User: The site on this target, a DUF3892 domain-containing protein from Polyangiaceae, includes a phenylalanine at the very end of the chain. I am starting from a nanobody, with both chains numbered sequentially.

Target: MANYIGCVEHEDGRIKKLRVYESKEWKTKDRKTVVSEIDDSKTEYYTWYYNPKTEKYESGPQVNVVWVNRVAFLRTDRNNYAADNLGSLPPLDRCPF

Starting nanobody: EVQLVESGGGLVQPGGSLRLSCAASGYTFSNLIMGWYRQAPGKGREFVAAIRTDGYTTYADSVKGRFTISRDNSKNTVYLQMNSLRAEDTAVYYCAAMPADDPMSLYWGQGTQVTVSS

Predicted starting complex, target first:
């Protein structure tokens, strides 16, 4: 079963916490945990987003860890840009999960 | 199979209040994540509020402070109390449910019309 990221909380322009679907439940994980799971444990994460045109939640692209100057970033592409980018996921205080 | 039936919609003047209800069946209600969405004419369906199985609530910025979602597990019902209603709240309001152990399944009610007009 794939893991999913449905919501993110930012602090100082970077992702701090993520609302993730894992092991048949939604739970909150910190950035460091998700980075380690993807990078060290090779856990597969995808975004989980609401598409208002289809009126469904849909799986988005795979989330990758990109290292820039020894700093890890969470991205749905593999560009070496020094910023997180998981698309337009809602913050935790507007998260339906 | 989750089934959802909304009620409580209607016509109300600006500044007024309405309480929507959504009765759920076909699943253990205490294990449903419940929510409300709305769709105005010509627009996509948008998030309004959600309540998790543990009771934690979240709201769209546009309704915070005015709307309150709540649940009564003994009645298998979720509510949306809408206060200080504005014309831009006019929409069809949909109840939504996601089983906590199957969040890939999203169930919708048929919707209830809320019209805020003088």
């Amino acid at each position: 079963m794939a893991n999913y990221i449905g919501c993110v909380e930012h602090e100082d322009g970077r992702i701090k916490k993520l609302r993730v679907y894992e092991s048949k439940e939604w739970k909150t994980k910190d950035r460091k945990t998700v980075v380690s799971e993807i990078d060290d444990s090779k856990t597969e994460y995808y975004t989980w987003y609401y598409n208002p045109k289809t009126e469904k939640y849909e799986s988005g692209p795979q989330v990758n860890v990109v290292w820039v100057n020894r700093v890890a970033f969470l991205r749905t592409d593999r560009n070496n840009y020094a910023a997180d980018n998981l698309g337009s996921l809602p913050p935790l205080d507007r998260c339906p999960f | 199979e989750v089934q959802l039936v909304e009620s409580g919609g209607g016509l109300v003047q600006p500044g007024g209040s309405l309480r929507l209800s959504c009765a759920a069946s076909g699943y253990t209600f205490s294990n449903l994540i419940m929510g409300w969405y709305r769709q105005a004419p010509g627009k996509g369906r948008e998030f309004v509020a959600a309540i998790r199985t543990d009771g934690y609530t979240t709201y769209a910025d546009s309704v915070k402070g005015r709307f309150t979602i709540s649940r009564d597990n003994s009645k298998n019902t979720v509510y949306l109390q809408m206060n200080s209603l504005r014309a831009e709240d006019t929409a069809v309001y949909y109840c939504a449910a996601m089983p906590a152990d199957d969040p890939m399944s999203l169930y919708w009610g048929q919707g209830t019309q809320v019209t805020v007009s003088s």

How do they meet?

Advisor: Every structure and effect here is a model's prediction, untested by experiment. The nanobody's CDR2 and nearby framework hold the target's tail, D93 to F97. CDR3 and other framework residues cover strands bearing the target's aromatic Y4, Y21, W26, W48, Y50 and Y57.

User: What does M to F at position 98, in CDR3, do?

Advisor: It is expected to help. Methionine touches only target F97, while the ring also reaches Y57 and P96, probably filling the space between strand and tail. This design becomes the incumbent, the best so far and the base for further replacements.

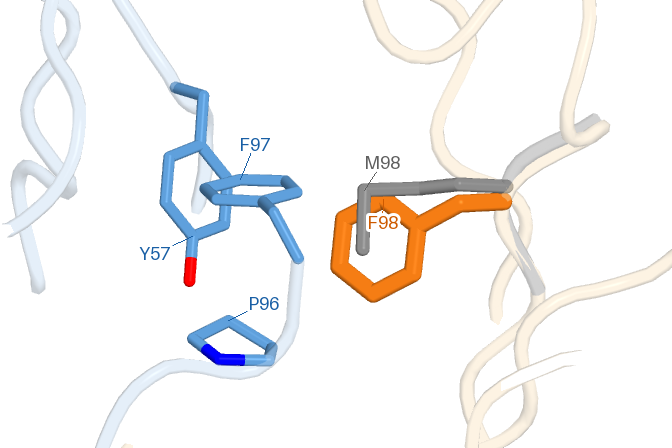
M to F at position 98 beside target Y57, P96 and F97, with the old side chain gray, the new orange and the target blue. Here and below, any dashes link polar atoms that lie close in one sampled model; the discussion ignores those that don't recur across predictions.

User: And R to Q at position 52, in CDR2?

Advisor: The design is predicted to bind far worse. Arginine lies against target F97 and hydrogen-bonds to its backbone, despite the like charge of target R19 nearby. Glutamine keeps those F97 contacts and hydrogen-bonds to R19, so local contacts don't explain the loss, although binder P103 leaves target W26.

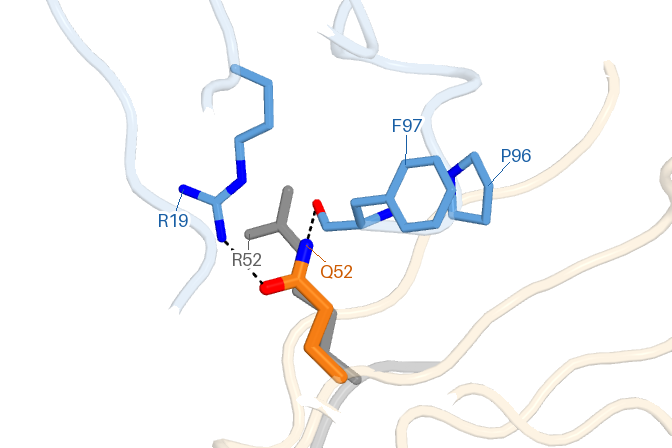
R to Q at position 52, with target R19, P96 and F97.

User: What about R to E at position 52, with D to N at position 101 in CDR3?

Advisor: Together they are expected to hurt badly. No reliable binding arrangement emerges, though glutamate might seem a natural partner for target R19. Binder D101 only grazes target Y21 and K24, but the effects can't be separated.

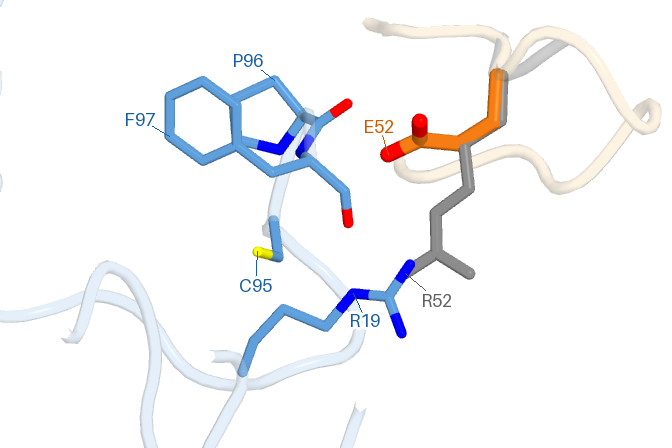
R to E at position 52, overlaid on the incumbent's pose, with target R19, C95, P96 and F97.

User: Y to V at position 59 in CDR2, plus D to P at position 101?

Advisor: This design is predicted to bind worse. Proline gains a backbone hydrogen bond to target Y21 and contact with K24, but valine loses tyrosine's backbone bond to target D93. Framework contacts with target Y50 and E55 also go.

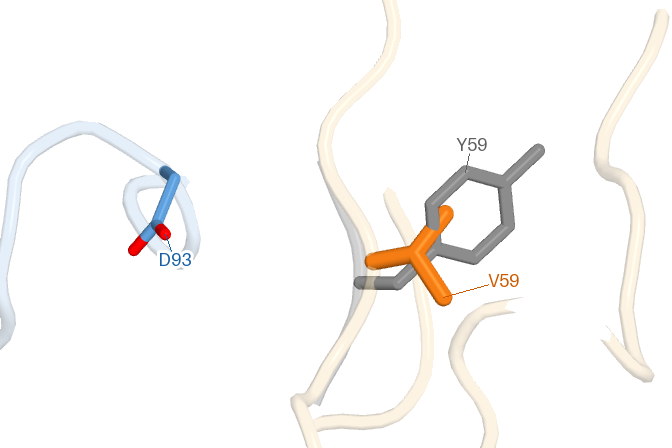
Y to V at position 59, with target D93.

User: R to K at position 52, with F to G at position 98?

Advisor: The pair is expected to hurt greatly, leaving no dependable pose. Both original residues touch target F97, and glycine has no side chain to replace the ring.

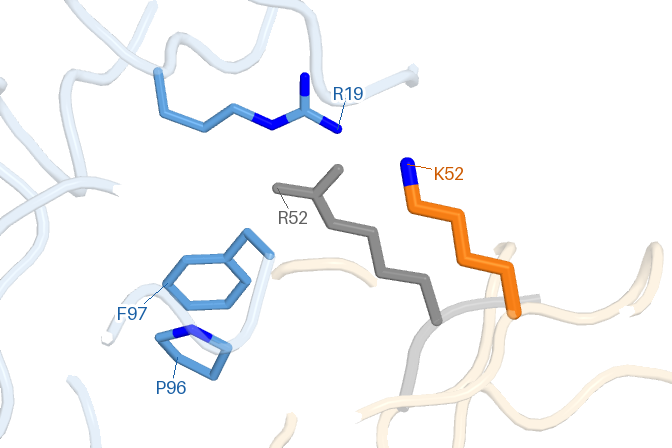
R to K at position 52, with target R19, P96 and F97.

User: T to I at position 58, in CDR2?

Advisor: Far worse binding is predicted, with no settled pose. Threonine nestles against target D93, R94 and C95, hydrogen-bonding to the C95 backbone. Isoleucine is larger and lacks the hydroxyl, and either could matter.

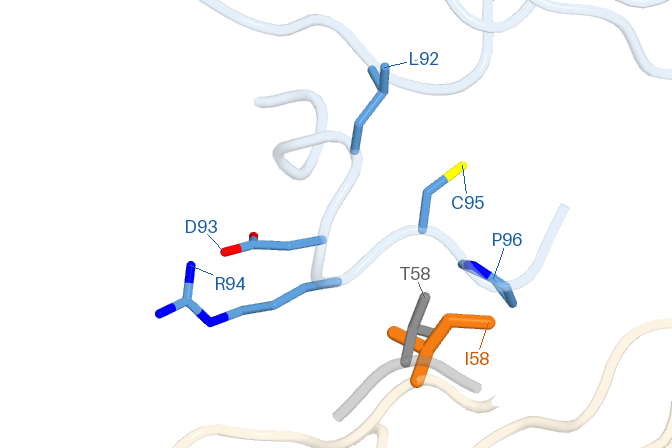
T to I at position 58, with target L92 through P96.

User: R to K at position 52 alone?

Advisor: It is expected to hurt severely. Lysine keeps the charge and the contacts with target F97, while binder Y37 loses target Y50. Positive charge alone apparently isn't enough.

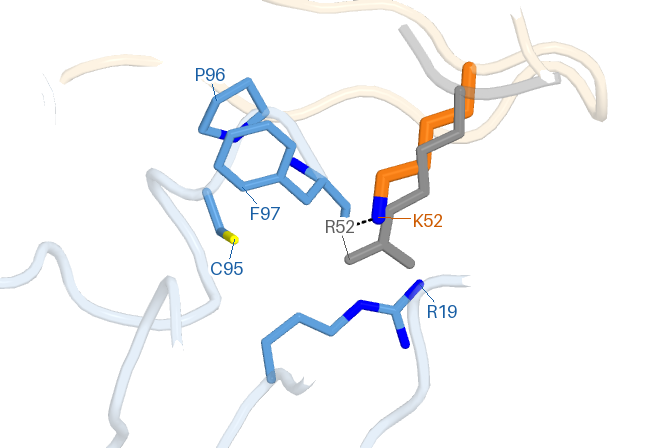
R to K at position 52, with target R19, C95, P96 and F97.

User: T to S at position 58, with M to Q at position 104 in CDR3?

Advisor: This design is predicted to bind better and becomes the incumbent. Serine touches less of the tail but keeps the bond to target C95. Glutamine stays against target W48, giving up methionine's contact with Y4. Binder I33, D101 and P103 gain contacts with target F97, Y21 and Y4, respectively. Neither replacement can take sole credit.

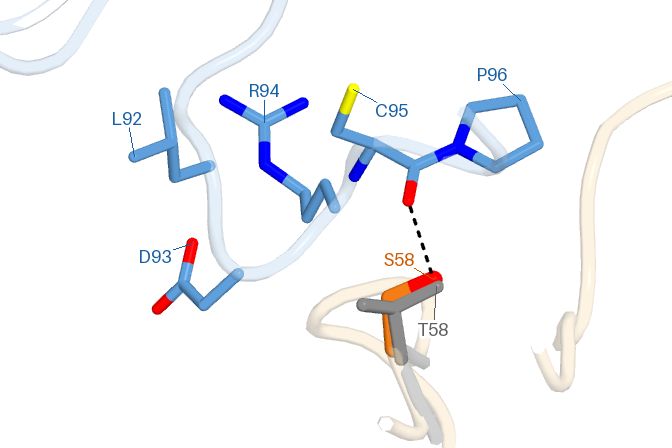
T to S at position 58, with target L92 through P96.

User: L to N at position 106, in CDR3?

Advisor: Predicted binding is about the same, so leucine stays. Asparagine still lies against target Y57 and adds a hydrogen bond to its backbone. Losses elsewhere, including binder Y59's bond to target D93, may offset that.

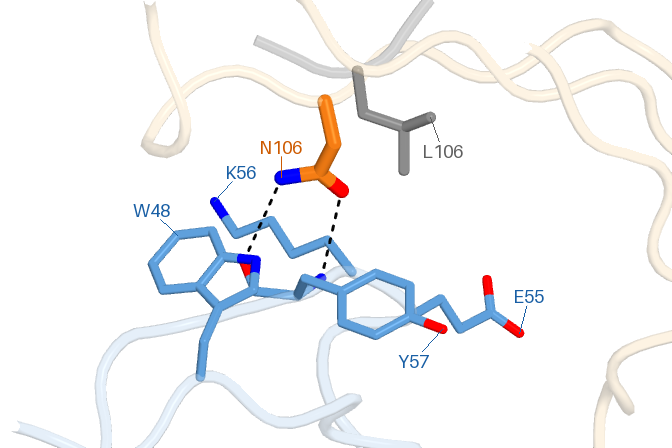
L to N at position 106, with target W48, E55, K56 and Y57.

User: S to L at position 58, and Y to Q at position 59?

Advisor: They are expected to hurt badly, and no convincing complex forms. The original residues hydrogen-bond to the backbone of target C95 and D93. Leucine, like isoleucine, puts bulk where a hydroxyl was, though glutamine may contribute.

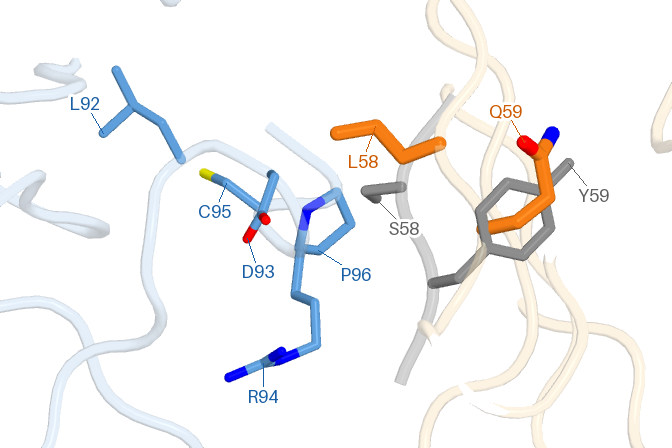
S to L at position 58 and Y to Q at position 59, with target L92 through P96.

User: A to V at position 50 and Y to L at position 56, both in CDR2?

Advisor: The design is predicted to bind much worse, without a reliable pose. Alanine sits against target P96, whereas tyrosine merely brushes target L92 and D93. Valine may crowd the proline, but this pair can't establish that.

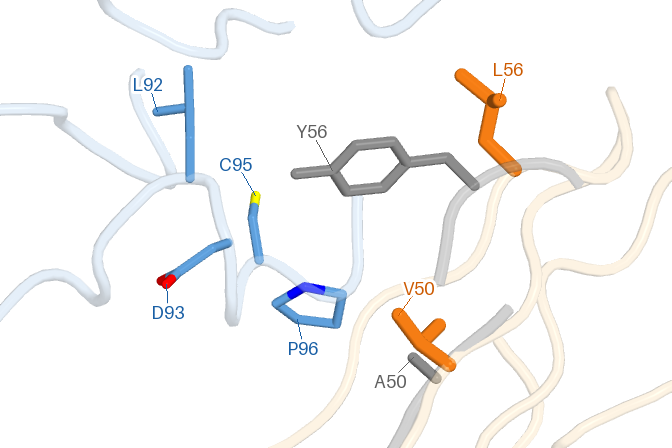
A to V at position 50 and Y to L at position 56, with target L92, D93, C95 and P96.

User: S to D at position 58?

Advisor: It is expected to hurt greatly, and the pose becomes uncertain. Aspartate cannot donate serine's hydrogen bond to the target C95 backbone, and it brings negative charge near target D93.

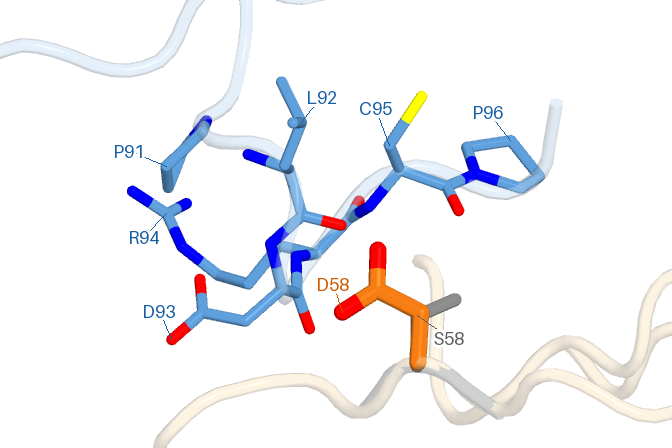
S to D at position 58, overlaid on the incumbent's pose, with target P91 through P96.

User: R to V at position 52?

Advisor: Much worse binding is predicted. Valine still touches target F97 but cannot hydrogen-bond to its backbone. Binder I33 loses F97, and binder Y37 and R45 lose target Y50.

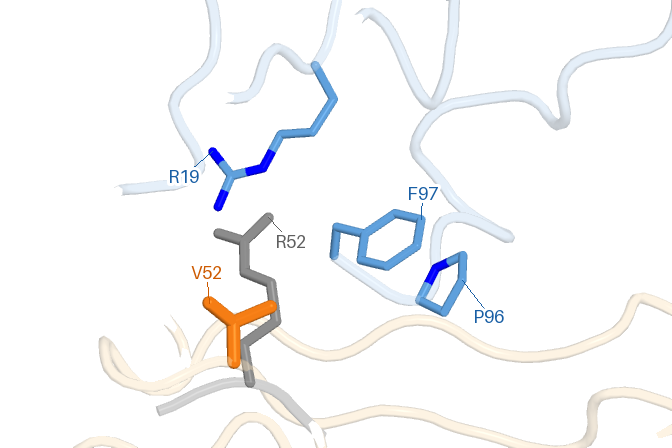
R to V at position 52, with target R19, P96 and F97.

User: R to K at position 52, now on this incumbent?

Advisor: Again it is expected to hurt badly. Lysine's hydrogen bond goes to the backbone of target C95 instead of F97, and the same surrounding contacts disappear as with valine.

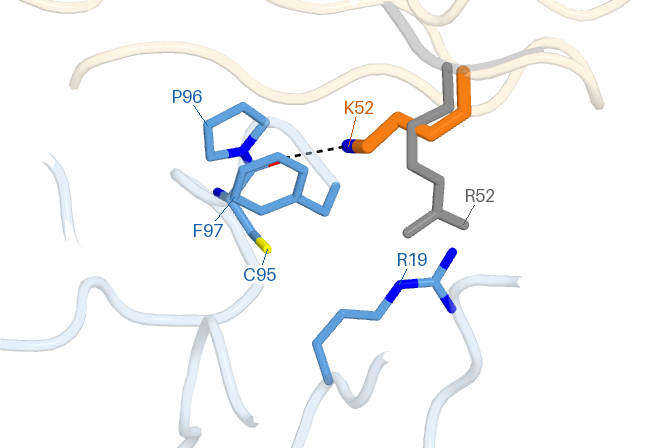
R to K at position 52, with target R19, C95, P96 and F97.

User: L to Q at position 106?

Advisor: This design is predicted to bind better, making it the incumbent. Glutamine keeps leucine's contact with target Y57 and hydrogen-bonds to its backbone. Binder W108 gains target Y50 as Y37 and R45 lose contacts there. Asparagine makes the same bond without benefit, so glutamine's extra length may let it bond without disturbing the hold on the tail.

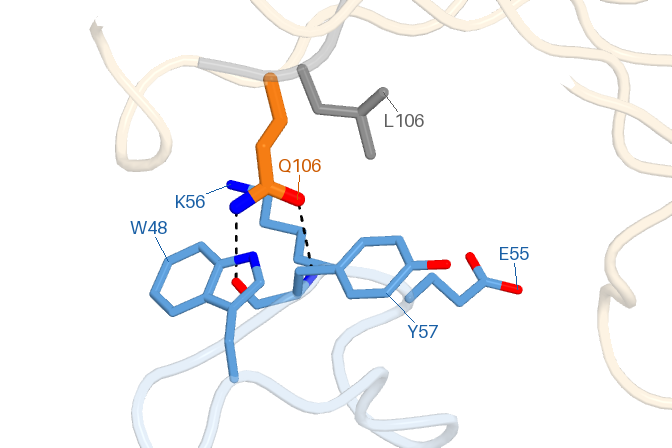
L to Q at position 106, with target W48, E55, K56 and Y57.

User: Y to L at position 56 alone?

Advisor: It is expected to make little difference, and tyrosine stays. Its faint contact with target L92 and D93 vanishes at no clear cost, which suggests that valine at position 50 caused the earlier pair's loss.

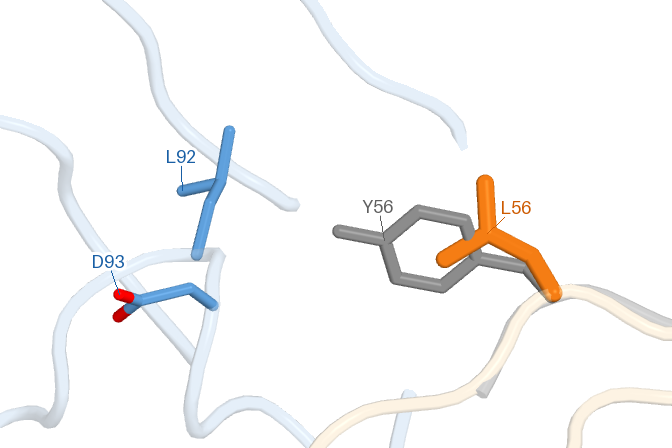
Y to L at position 56, with target L92 and D93.

User: S to T at position 58?

Advisor: Predicted binding is essentially unchanged, so serine remains. Threonine touches more of the tail and keeps the bond to target C95. Either small hydroxyl residue seems to serve, hinting that the earlier gain owed more to binder Q104.

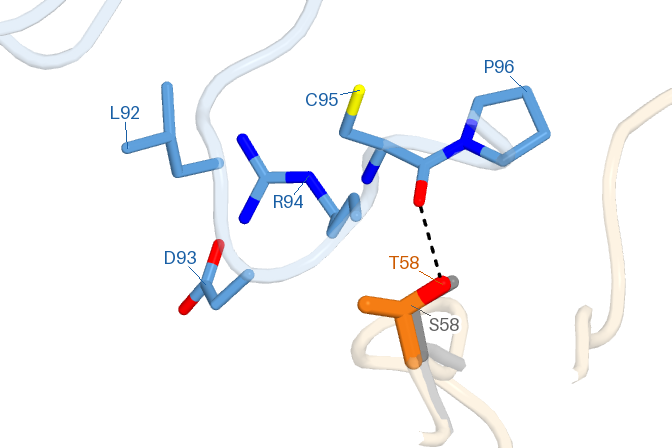
S to T at position 58, with target L92 through P96.

User: R to W at position 52?

Advisor: The design is predicted to bind far worse. Tryptophan spreads across target R19, W26, P96 and F97, while binder I33 loses F97. Broader contact apparently cannot substitute for arginine's particular shape and polar tip.

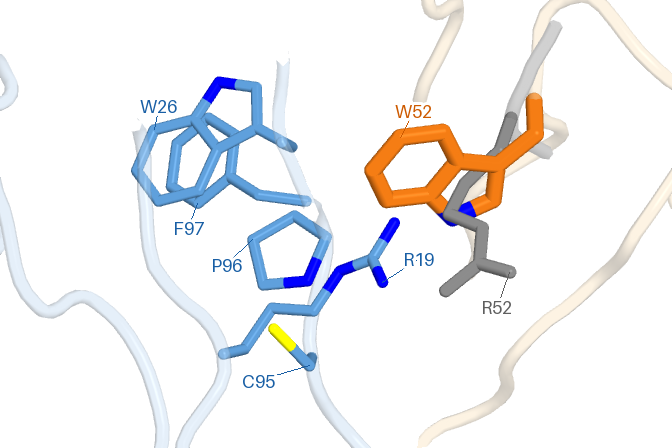
R to W at position 52, with target R19, W26, C95, P96 and F97.

User: A to M at position 50, with A to N at position 100 in CDR3?

Advisor: These are expected to hurt considerably. Methionine reaches beyond target P96 to F97, while asparagine, like alanine, only skims target Y21 and K24 through W26. Crowding at position 50 is plausible, but the contacts don't demonstrate it.

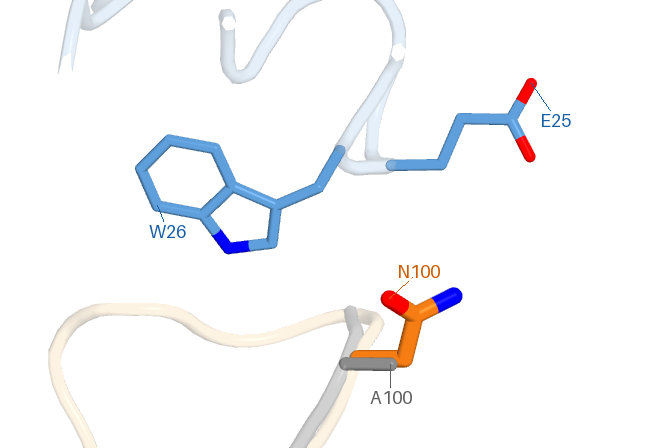
A to N at position 100, with target E25 and W26.

User: Which design is best overall?

Advisor: The incumbent carrying S58, F98, Q104 and Q106, which is predicted to bind far better than the start, with a confidently modelled interface.

Final nanobody: EVQLVESGGGLVQPGGSLRLSCAASGYTFSNLIMGWYRQAPGKGREFVAAIRTDGYTSYADSVKGRFTISRDNSKNTVYLQMNSLRAEDTAVYYCAAFPADDPQSQYWGQGTQVTVSS

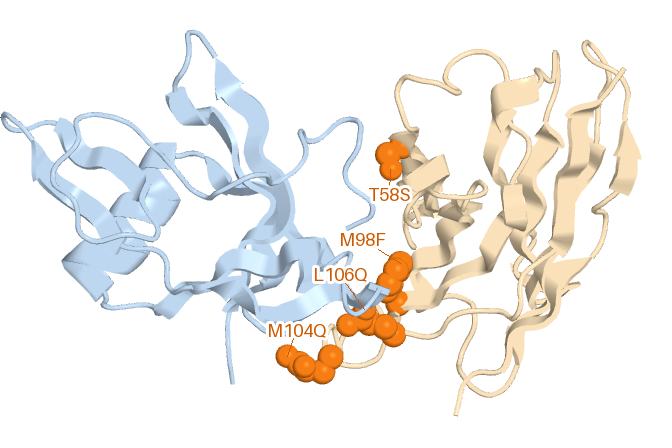
The final complex, target pale blue and binder pale orange, with side chains that differ from the start as orange spheres.

User: What does this target want from a binder?

Advisor: The predictions favor a close fit around its tail. That means arginine at binder position 52 against target F97, despite nearby R19, and serine or threonine at 58 bonding to the target C95 backbone. Position 50, against target P96, probably needs to stay small. Framework F47 rests on the tail too, while binder D61 and K64 form salt bridges with target R94 and D93, though none of the three is varied here.

Toward the aromatic strands, they favor phenylalanine at 98 bridging target Y57 and F97, and glutamine at 106 bonding to the Y57 backbone. Glutamine at 104, beside target Y4 and W48, is less certainly beneficial, and position 56 looks tolerant. They argue against replacing binder R52, even with lysine, and against bulky or acidic side chains at 58.